A helical proline, flanked by hydrophobic side chains and ringed by polar and charged ones, marks the binding site on this DUF4325 domain-containing protein from Acinetobacter.

Target sequence: MLEIKYDVAKEYYPRPMGRARKDGLHSGERFREEVLLPFFQSLKTNPNQILVLDFNGISTAGSSYLEESFGGLIRKNGYRKSDLNRHLKIVVDDDLKELITDRIEKYINDAESKVK

Starting antibody Fv: VH: EVQLVQSGAEVKKPGSSVKVSCKASGGSSDNLIISWVRQAPGQGLEWMGVINIVEGITDYAQKFQGRVTITADESTSTAYMELSSLRSEDTAVYYCARHLNGIFTPILGYWGQGTLVTVSS VL: NFMLTQPHSVSESPGKTVTISCTRSSGSSGYGFVQWYQQRPGSAPTTVIYRYDRRPSGVPDRFSGSIDSSSNSASLTISGLKTEDEADYYCQSYDTSTGEIVFGGGTKLTVL

In silico complex, binder last:
Amino acid sequence: MLEIKYDVAKEYYPRPMGRARKDGLHSGERFREEVLLPFFQSLKTNPNQILVLDFNGISTAGSSYLEESFGGLIRKNGYRKSDLNRHLKIVVDDDLKELITDRIEKYINDAESKVK
Amino acid sequence: EVQLVQSGAEVKKPGSSVKVSCKASGGSSDNLIISWVRQAPGQGLEWMGVINIVEGITDYAQKFQGRVTITADESTSTAYMELSSLRSEDTAVYYCARHLNGIFTPILGYWGQGTLVTVSS
Amino acid sequence: NFMLTQPHSVSESPGKTVTISCTRSSGSSGYGFVQWYQQRPGSAPTTVIYRYDRRPSGVPDRFSGSIDSSSNSASLTISGLKTEDEADYYCQSYDTSTGEIVFGGGTKLTVL
């Protein structure tokens, strides 16, 4: 599979926070709609891709930002946990794993558990 | 050097079909994704559809669904766009455009020279 | 109806700066990044900005892109205007609910 790298701190923002676009420029809704959805929609015509999200360089990442970004793909856009597991890769140093990766997994699992 | 070379201008009658070719050369061999975009005289750009030449996967703008067929020959790196049931309103320059590789956002990085299709009785 | 609105025309003198806006219709579904294309008369479009503010190789740094604080609009800014910049400019994004590519109506830039 082709790996597409995205440095969140440099290409998006080093301190993403907030849920909706009205909460600020670097919200979870904006990240989901402008970064994650374009990638997932591109899989329709180019299915052999993985988006590699590098969270190193992030000084903080709000809970609402992470939940709206990743849980929102399932809740609002109809994707499933299996889609995310197949096509997303999170890169962080070990000291950030609990703050980033574990919360992303929690929010994905929570959103998946509510799909009928 | 990425290049897209299209077939020559065509004059068609209403009710007929046209098939425009777009040969890609140069650039990365990983993926070859071609969109078709048309421009009526004095008007703006209008997206028609897309093909992934390597995978053979297509998608069409809703406006053109049922009238446009996009195909490819992977061995020659050539995409084709066929528009059927032509009307005078289909008079336009038809462009092919290659998406940038390694960037998932649909960015039309390279454009062919355009093919004028004139529909007149 | 997802739409991208641009001014129909703008004009400015050589050496000056012009800004072309691209405004998304309100109340629409989500949208993607904004690209900008330049089309000189009789020529195919070329990409001058992608992902709001990135320049392809070979595009002069006097071309820049930005978003406003509301994130409902994007702008193309051309500083140090040259007569060769006289062209039509199109913004482009896509509708994230359908995956369809959407162009703005275009802006004719005249360099007086």
């Amino acid at each position: 599979m082709l790996e597409i790298k995205y440095d969140v701190a440099k290409e998006y923002y080093p301190r993403p926070m907030g849920r909706a676009r009205k909460d600020g420029l670097h919200s979870g809704e904006r990240f989901r709609e402008e970064v994650l959805l374009p990638f997932f929609q591109s899989l329709k015509t180019n299915p052999n891709q993985i988006l590699v999200l590098d969270f190193n360089g992030i000084s903080t990442a709000g809970s609402s930002y992470l939940e709206e970004s990743f849980g929102g793909l399932i809740r609002k856009n109809g994707y499933r946990k299996s889609d995310l597991n197949r096509h997303l890769k999170i890169v962080v140093d070990d000291d950030l794993k609990e703050l980033i990766t574990d919360r992303i997994e929690k929010y994905i699992n929570d959103a998946e558990s509510k799909v009928k | 050097e990425v290049q897209l070379v299209q077939s020559g201008a065509e004059v068609k009658k209403p009710g007929s079909s046209v098939k425009v070719s777009c040969k890609a050369s140069g650039g990365s061999s990983d993926n070859l994704i071609i969109s078709w975009v048309r421009q009526a005289p004095g008007q703006g750009l209008e997206w028609m559809g897309v093909i992934n030449i390597v995978e053979g996967i297509t998608d069409y703008a809703q406006k053109f669904q049922g009238r446009v067929t996009i195909t490819a020959d992977e061995s020659t790196s050539t995409a084709y766009m066929e528009l059927s049931s032509l009307r005078s309103e289909d008079t336009a320059v038809y462009y092919c455009a290659r998406h940038l590789n390694g960037i998932f956002t649909p960015i039309l990085g390279y454009w062919g020279q355009g093919t004028l299709v004139t529909v007149s009785s | 109806n997802f739409m991208l609105t641009q001014p129909h025309s703008v004009s400015e003198s050589p050496g000056k700066t012009v800004t072309i806006s691209c405004t998304r219709s309100s109340g629409s579904s989500g949208y993607g990044f904004v690209q900008w294309y330049q089309q000189r008369p009789g020529s195919a479009p070329t990409t001058v900005i992608y992902r709001y503010d990135r320049r392809p190789s070979g595009v002069p740094d006097r071309f820049s892109g930005s978003i406003d604080s509301s994130s409902n609009s994007a702008s193309l800014t051309i500083s140090g205007l040259k007569t060769e910049d006289e062209a039509d400019y199109y913004c482009q994004s896509y509708d994230t609910s359908t995956g369809e590519i959407v162009f703005g109506g275009g802006t004719k830039l005249t360099v007086l």

Residues marked heavy or light belong to the antibody and are numbered sequentially along each chain; all others belong to the target. Every structure and binding outcome here comes from computation, not experiment.

At the start, heavy Phe104 rests against Ile4, Tyr6, Val35, Pro38, Phe39 and Leu51. Other heavy loops reach Lys44 through Asn48, while the light chain meets Glu11, Arg21 and the helix around Pro38. Each design modifies the baseline, the best sequence so far.

The first design changes heavy asparagine 52, which hydrogen-bonds to the Thr45 backbone, to aspartate. It scores far below the baseline, and no reliable pose emerges. Aspartate cannot donate a hydrogen bond, which would matter if the partner is the backbone carbonyl.

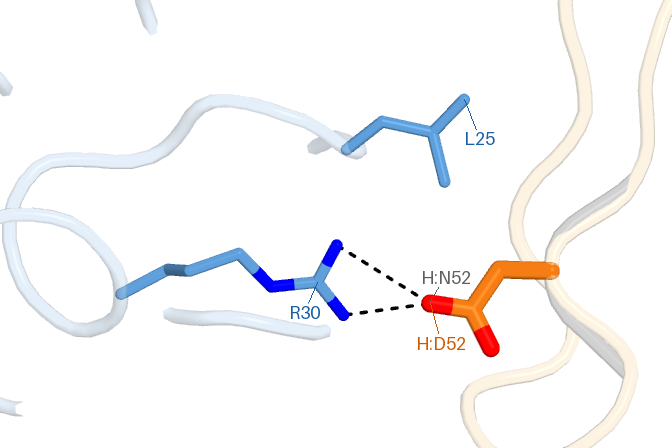
Heavy asparagine 52 (gray) to aspartate (orange), with target Leu25 and Arg30 (blue) and the old binder overlaid on the new pose. In every panel, a dashed line is a polar contact in that particular model; the text counts only contacts that most of the models share.

Heavy asparagine 31 to isoleucine comes with heavy aspartate 59 to glycine. The asparagine hydrogen-bonds to Asn46, and the aspartate forms a salt bridge with Lys44. The pair is computed to be unfavorable. The antibody's placement is uncertain, and losing either polar side chain could be responsible.

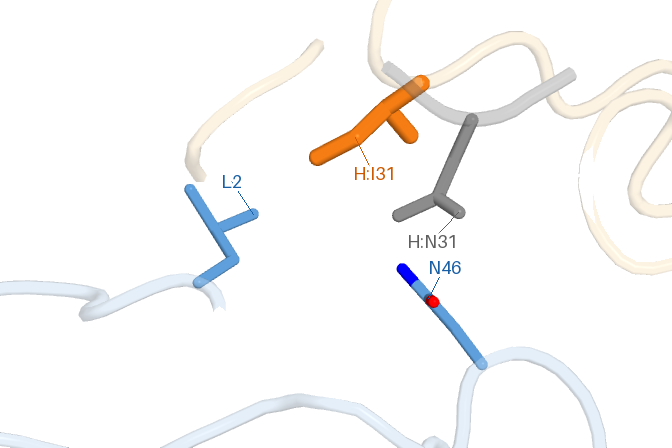
Heavy asparagine 31 to isoleucine, with target Leu2 and Asn46.

Light tyrosine 31 to aspartate replaces a residue that lies against Arg21 and hydrogen-bonds to it. This design scores far below the baseline and has no dependable pose. Although its charge complements arginine, aspartate probably lacks the reach and packing surface of the ring.

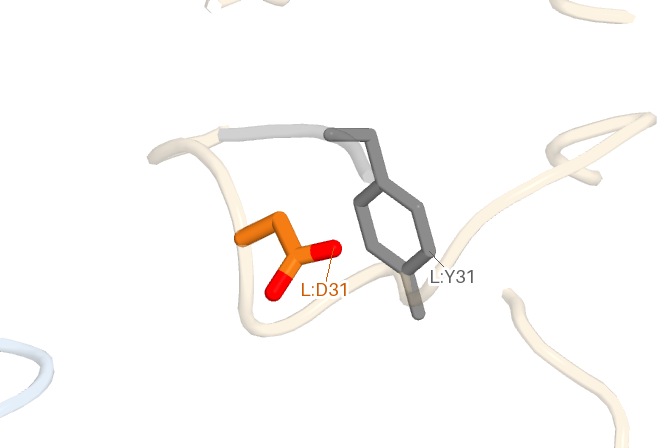
Light tyrosine 31 to aspartate, with the old binder overlaid on the new pose.

Another design combines heavy isoleucine 33 to arginine with heavy asparagine 52 to glutamate, at positions touching Asn46 and the Thr45 backbone, respectively. It is computed to be strongly unfavorable, with no trustworthy pose. Longer, charged side chains may fit poorly here, and glutamate also lacks a hydrogen-bond donor.

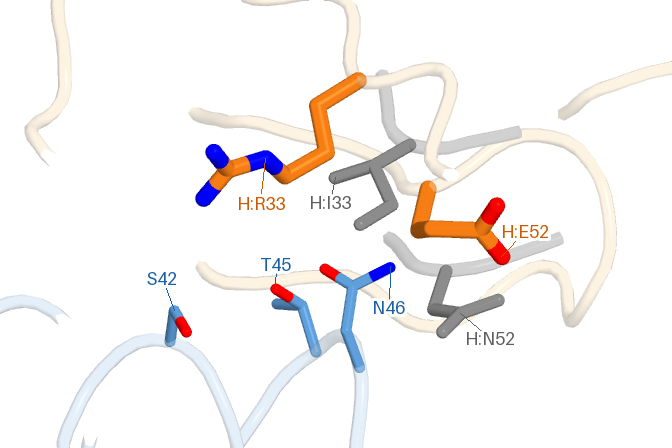
Heavy isoleucine 33 to arginine and asparagine 52 to glutamate, with target Ser42, Thr45 and Asn46.

Light glycine 99 to glutamate adds a side chain where the antibody only grazes Gln41. The design scores far above the baseline and replaces it. The glutamate lies along Gln41 and forms a salt bridge with Lys44, and light Tyr94 gains a hydrogen bond to Gln41. These additions apparently outweigh the packing that light Phe33 and light Tyr52 lose against Glu34.

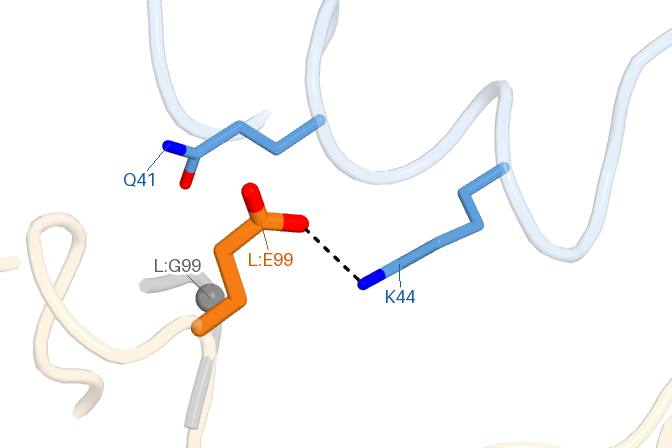
Light glycine 99 to glutamate, with target Gln41 and Lys44.

Next, light serine 28 to arginine accompanies light tyrosine 52 to phenylalanine. The serine has no consistent partner, whereas the tyrosine hydrogen-bonds to Glu34. The result is about level with the baseline, and neither edit is kept. The arginine brushes Arg21 and the phenylalanine loses Glu34. Light Tyr31 trades its Arg21 packing for a backbone hydrogen bond to Glu34, so gains and losses may cancel.

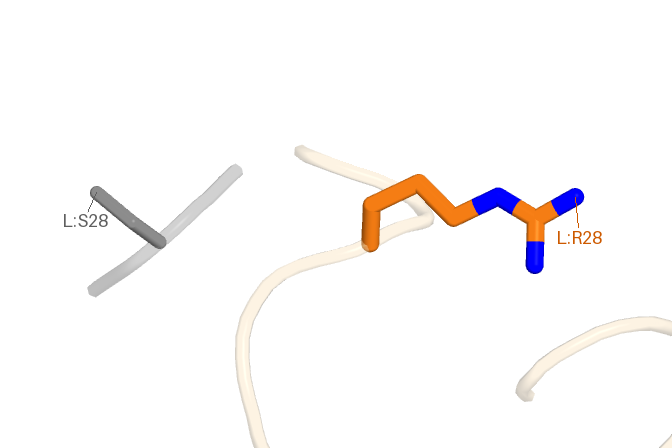
Light serine 28 to arginine, with the old binder overlaid on the new pose.

Heavy phenylalanine 104 to tyrosine adds a hydroxyl to the ring in the hydrophobic patch around Val35, Phe39 and Leu51. This edit is computed to be unfavorable. The antibody shifts, leaving the tyrosine without lasting contact, plausibly because the patch accommodates a polar group poorly.

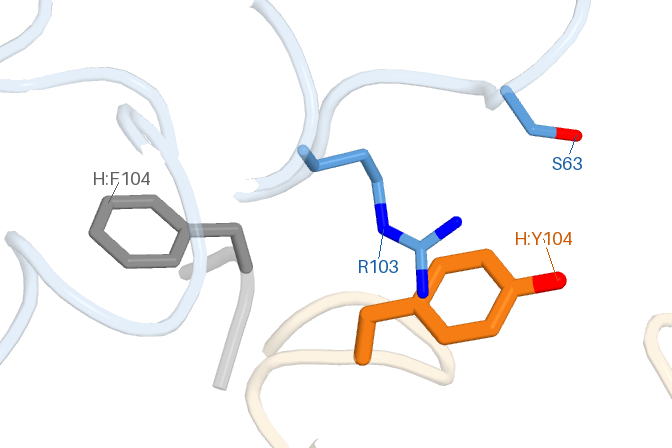
Heavy phenylalanine 104 to tyrosine, with target Ser63 and Arg103 and the old binder overlaid on the new pose.

Light glycine 30 to serine alters a position that skims Glu33. The design roughly ties the baseline, which stands. Serine finds no regular partner, suggesting a peripheral position.

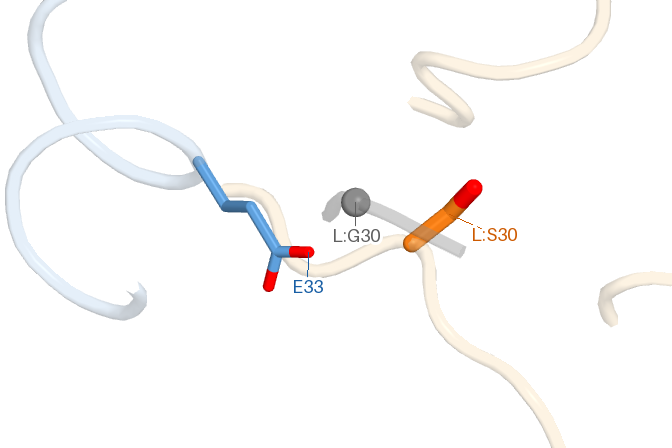
Light glycine 30 to serine, with target Glu33.

Heavy threonine 105 to phenylalanine enlarges a residue in marginal contact with Pro38. It scores far below the baseline. The pose moves, the new ring makes no stable contact, and packing is lost between heavy Phe104 and Ile4 and between light Tyr31 and Arg21. The rigid ring may be too bulky for this space.

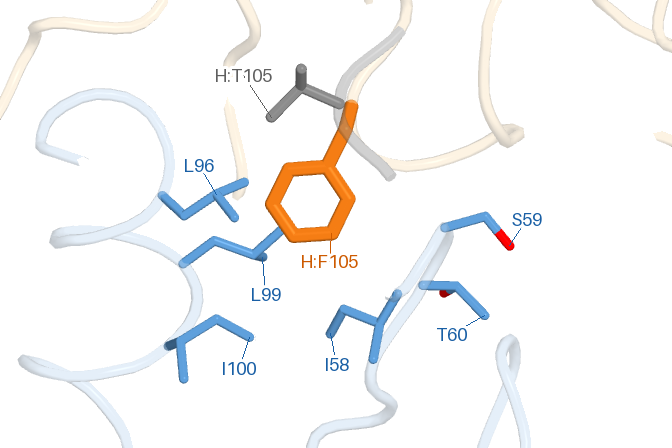
Heavy threonine 105 to phenylalanine, with target Ile58, Thr60, Leu96 and Ile100 and the old binder overlaid on the new pose.

Light phenylalanine 33 to leucine is paired with light tyrosine 94 to arginine. The phenylalanine grazes Tyr6, Glu34 and Val35; the tyrosine covers Pro38 and Gln41 and hydrogen-bonds to the latter. Together the edits are computed to be strongly unfavorable. The leucine and light Tyr52 settle against Glu34, and the arginine keeps the hydrogen bond, but neither it nor light Thr96 packs against Pro38. Uncovering the proline is a likely cost, though neither edit is isolated.

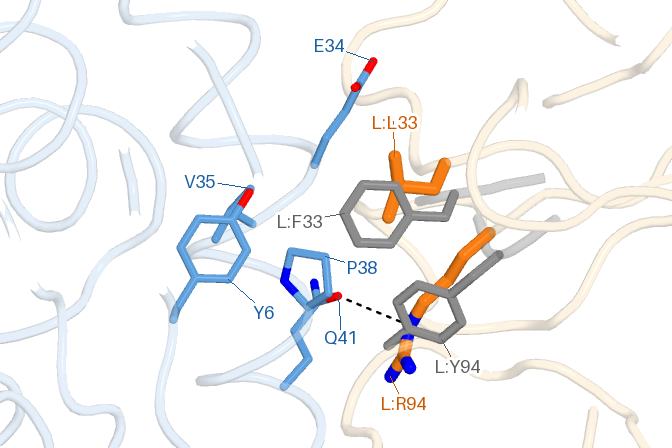
Light phenylalanine 33 to leucine and tyrosine 94 to arginine, with target Glu34, Pro38 and Gln41.

Light tyrosine 94 to asparagine changes the same ring, alongside light arginine 51 to lysine at a salt bridge with Glu11. This combination scores far below the baseline. Lysine preserves the bridge, while asparagine scarcely reaches Pro38 and Gln41. The missing ring is therefore the likelier cause, although the lysine may contribute.

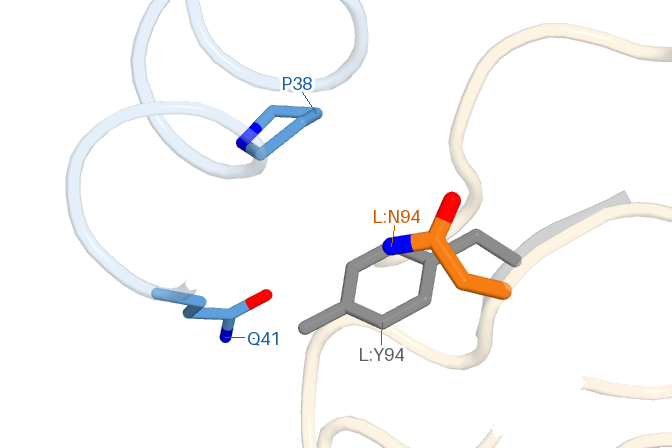
Light tyrosine 94 to asparagine, with target Pro38 and Gln41.

The next design joins heavy threonine 105 to leucine with light phenylalanine 33 to proline. Both old residues make only glancing contact, the threonine with Pro38 and the phenylalanine with Tyr6, Glu34 and Val35. The pair is computed to be favorable and is carried forward. Leucine now rests on Pro38, light Pro33 and light Tyr52 press against Glu34, and light Arg54 hydrogen-bonds to the Lys10 backbone. Heavy Phe104 loses packing with Ile4, as does light Thr96 with Pro38. Leucine may supply nonpolar surface without phenylalanine's bulk, but the gain cannot be assigned to either edit alone.

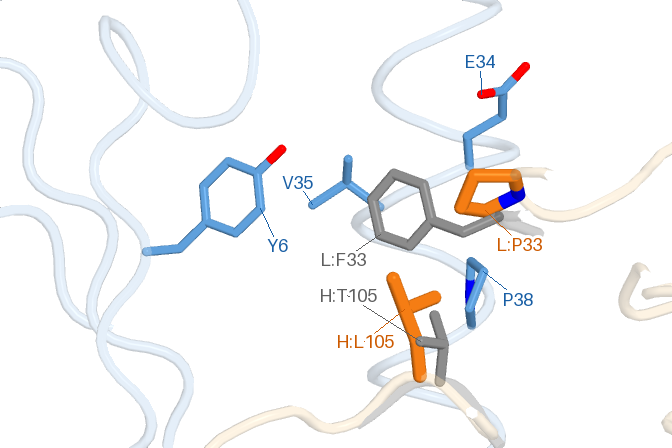
Heavy threonine 105 to leucine and light phenylalanine 33 to proline, with target Tyr6, Glu34, Val35 and Pro38.

Heavy isoleucine 103 to aspartate puts a charge at a position that just reaches Ile4. Scoring above the baseline, this design takes its place. The Ile4 contact remains faint and light Arg51 loses its salt bridge with Glu11, so the contacts do not explain the gain.

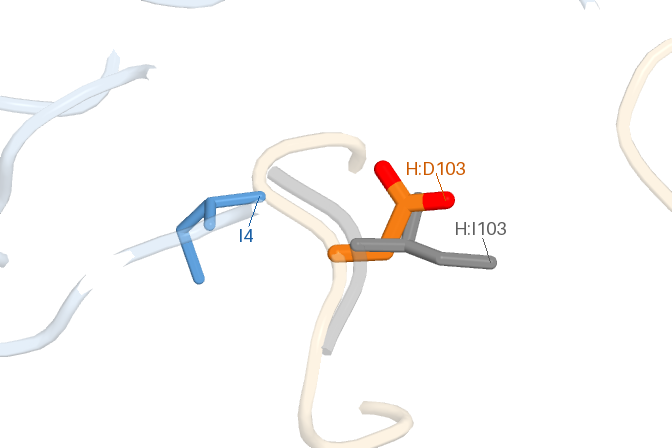
Heavy isoleucine 103 to aspartate, with target Ile4.

Light glycine 30 to lysine returns to the position bordering Glu33. The outcome is essentially unchanged, and glycine stays. Like serine, lysine makes no persistent contact and may simply face solvent.

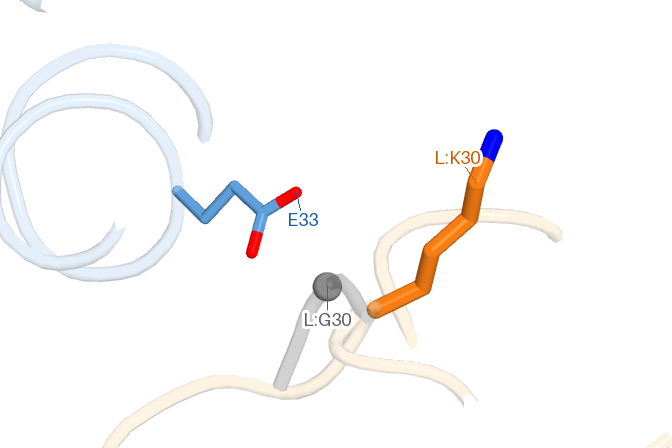
Light glycine 30 to lysine, with target Glu33.

Heavy glutamate 55 to histidine replaces a hydrogen-bond partner of Asn48. The edit is computed to be about neutral and is not retained. Histidine leans on Pro47 instead, perhaps exchanging one modest interaction for another.

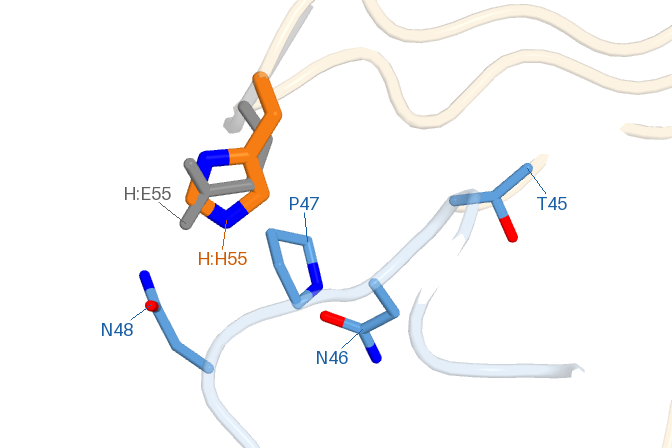
Heavy glutamate 55 to histidine, with target Thr45 through Asn48.

Heavy phenylalanine 104 to arginine comes with light arginine 54 to asparagine. The ring sits against Val35, Pro38, Phe39 and Leu51, while light Arg54 now only brushes Lys10 and Glu11. The design scores below the baseline. Heavy Arg104 lies against Ile4 and Tyr6, both it and light Arg51 form salt bridges with Glu11, and the asparagine has no steady partner. The new ion pairs probably fail to repay the lost hydrophobic packing, though the light edit may also count.

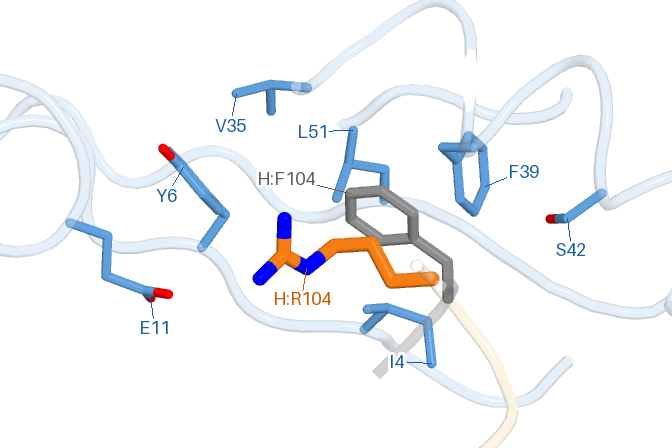
Heavy phenylalanine 104 to arginine, with target Ile4, Tyr6, Glu11, Val35, Phe39 and Leu51.

The best design carries light Glu99, light Pro33, heavy Leu105 and heavy Asp103. It scores far above the start, and its interface is predicted with confidence.

Final sequence: VH: EVQLVQSGAEVKKPGSSVKVSCKASGGSSDNLIISWVRQAPGQGLEWMGVINIVEGITDYAQKFQGRVTITADESTSTAYMELSSLRSEDTAVYYCARHLNGDFLPILGYWGQGTLVTVSS VL: NFMLTQPHSVSESPGKTVTISCTRSSGSSGYGPVQWYQQRPGSAPTTVIYRYDRRPSGVPDRFSGSIDSSSNSASLTISGLKTEDEADYYCQSYDTSTEEIVFGGGTKLTVL

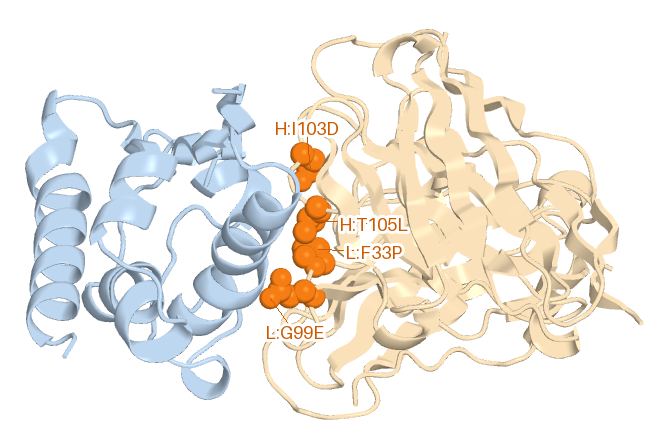
The final complex, with the target pale blue, the antibody pale orange and side chains that differ from the start as orange spheres.

The predictions favor a nonpolar core around Pro38: phenylalanine at heavy 104 for the hydrophobic patch, tyrosine at light 94 spanning Pro38 and Gln41, and leucine at heavy 105, tested together with proline at light 33. Around that core they favor glutamate at light 99 for Lys44 and Gln41, asparagine at heavy 52 for the Thr45 backbone, and tyrosine at light 31 for Arg21. Heavy Asp103 is preferred for unclear reasons, and heavy Asp59, which also pairs with Lys44, may be worth keeping. Light 30 and heavy 55 tolerate the substitutions tried. The models argue against acids at heavy 52 or light 31, polar or charged groups at heavy 104, an aromatic ring at heavy 105 and, on evidence from paired edits, removing the ring at light 94.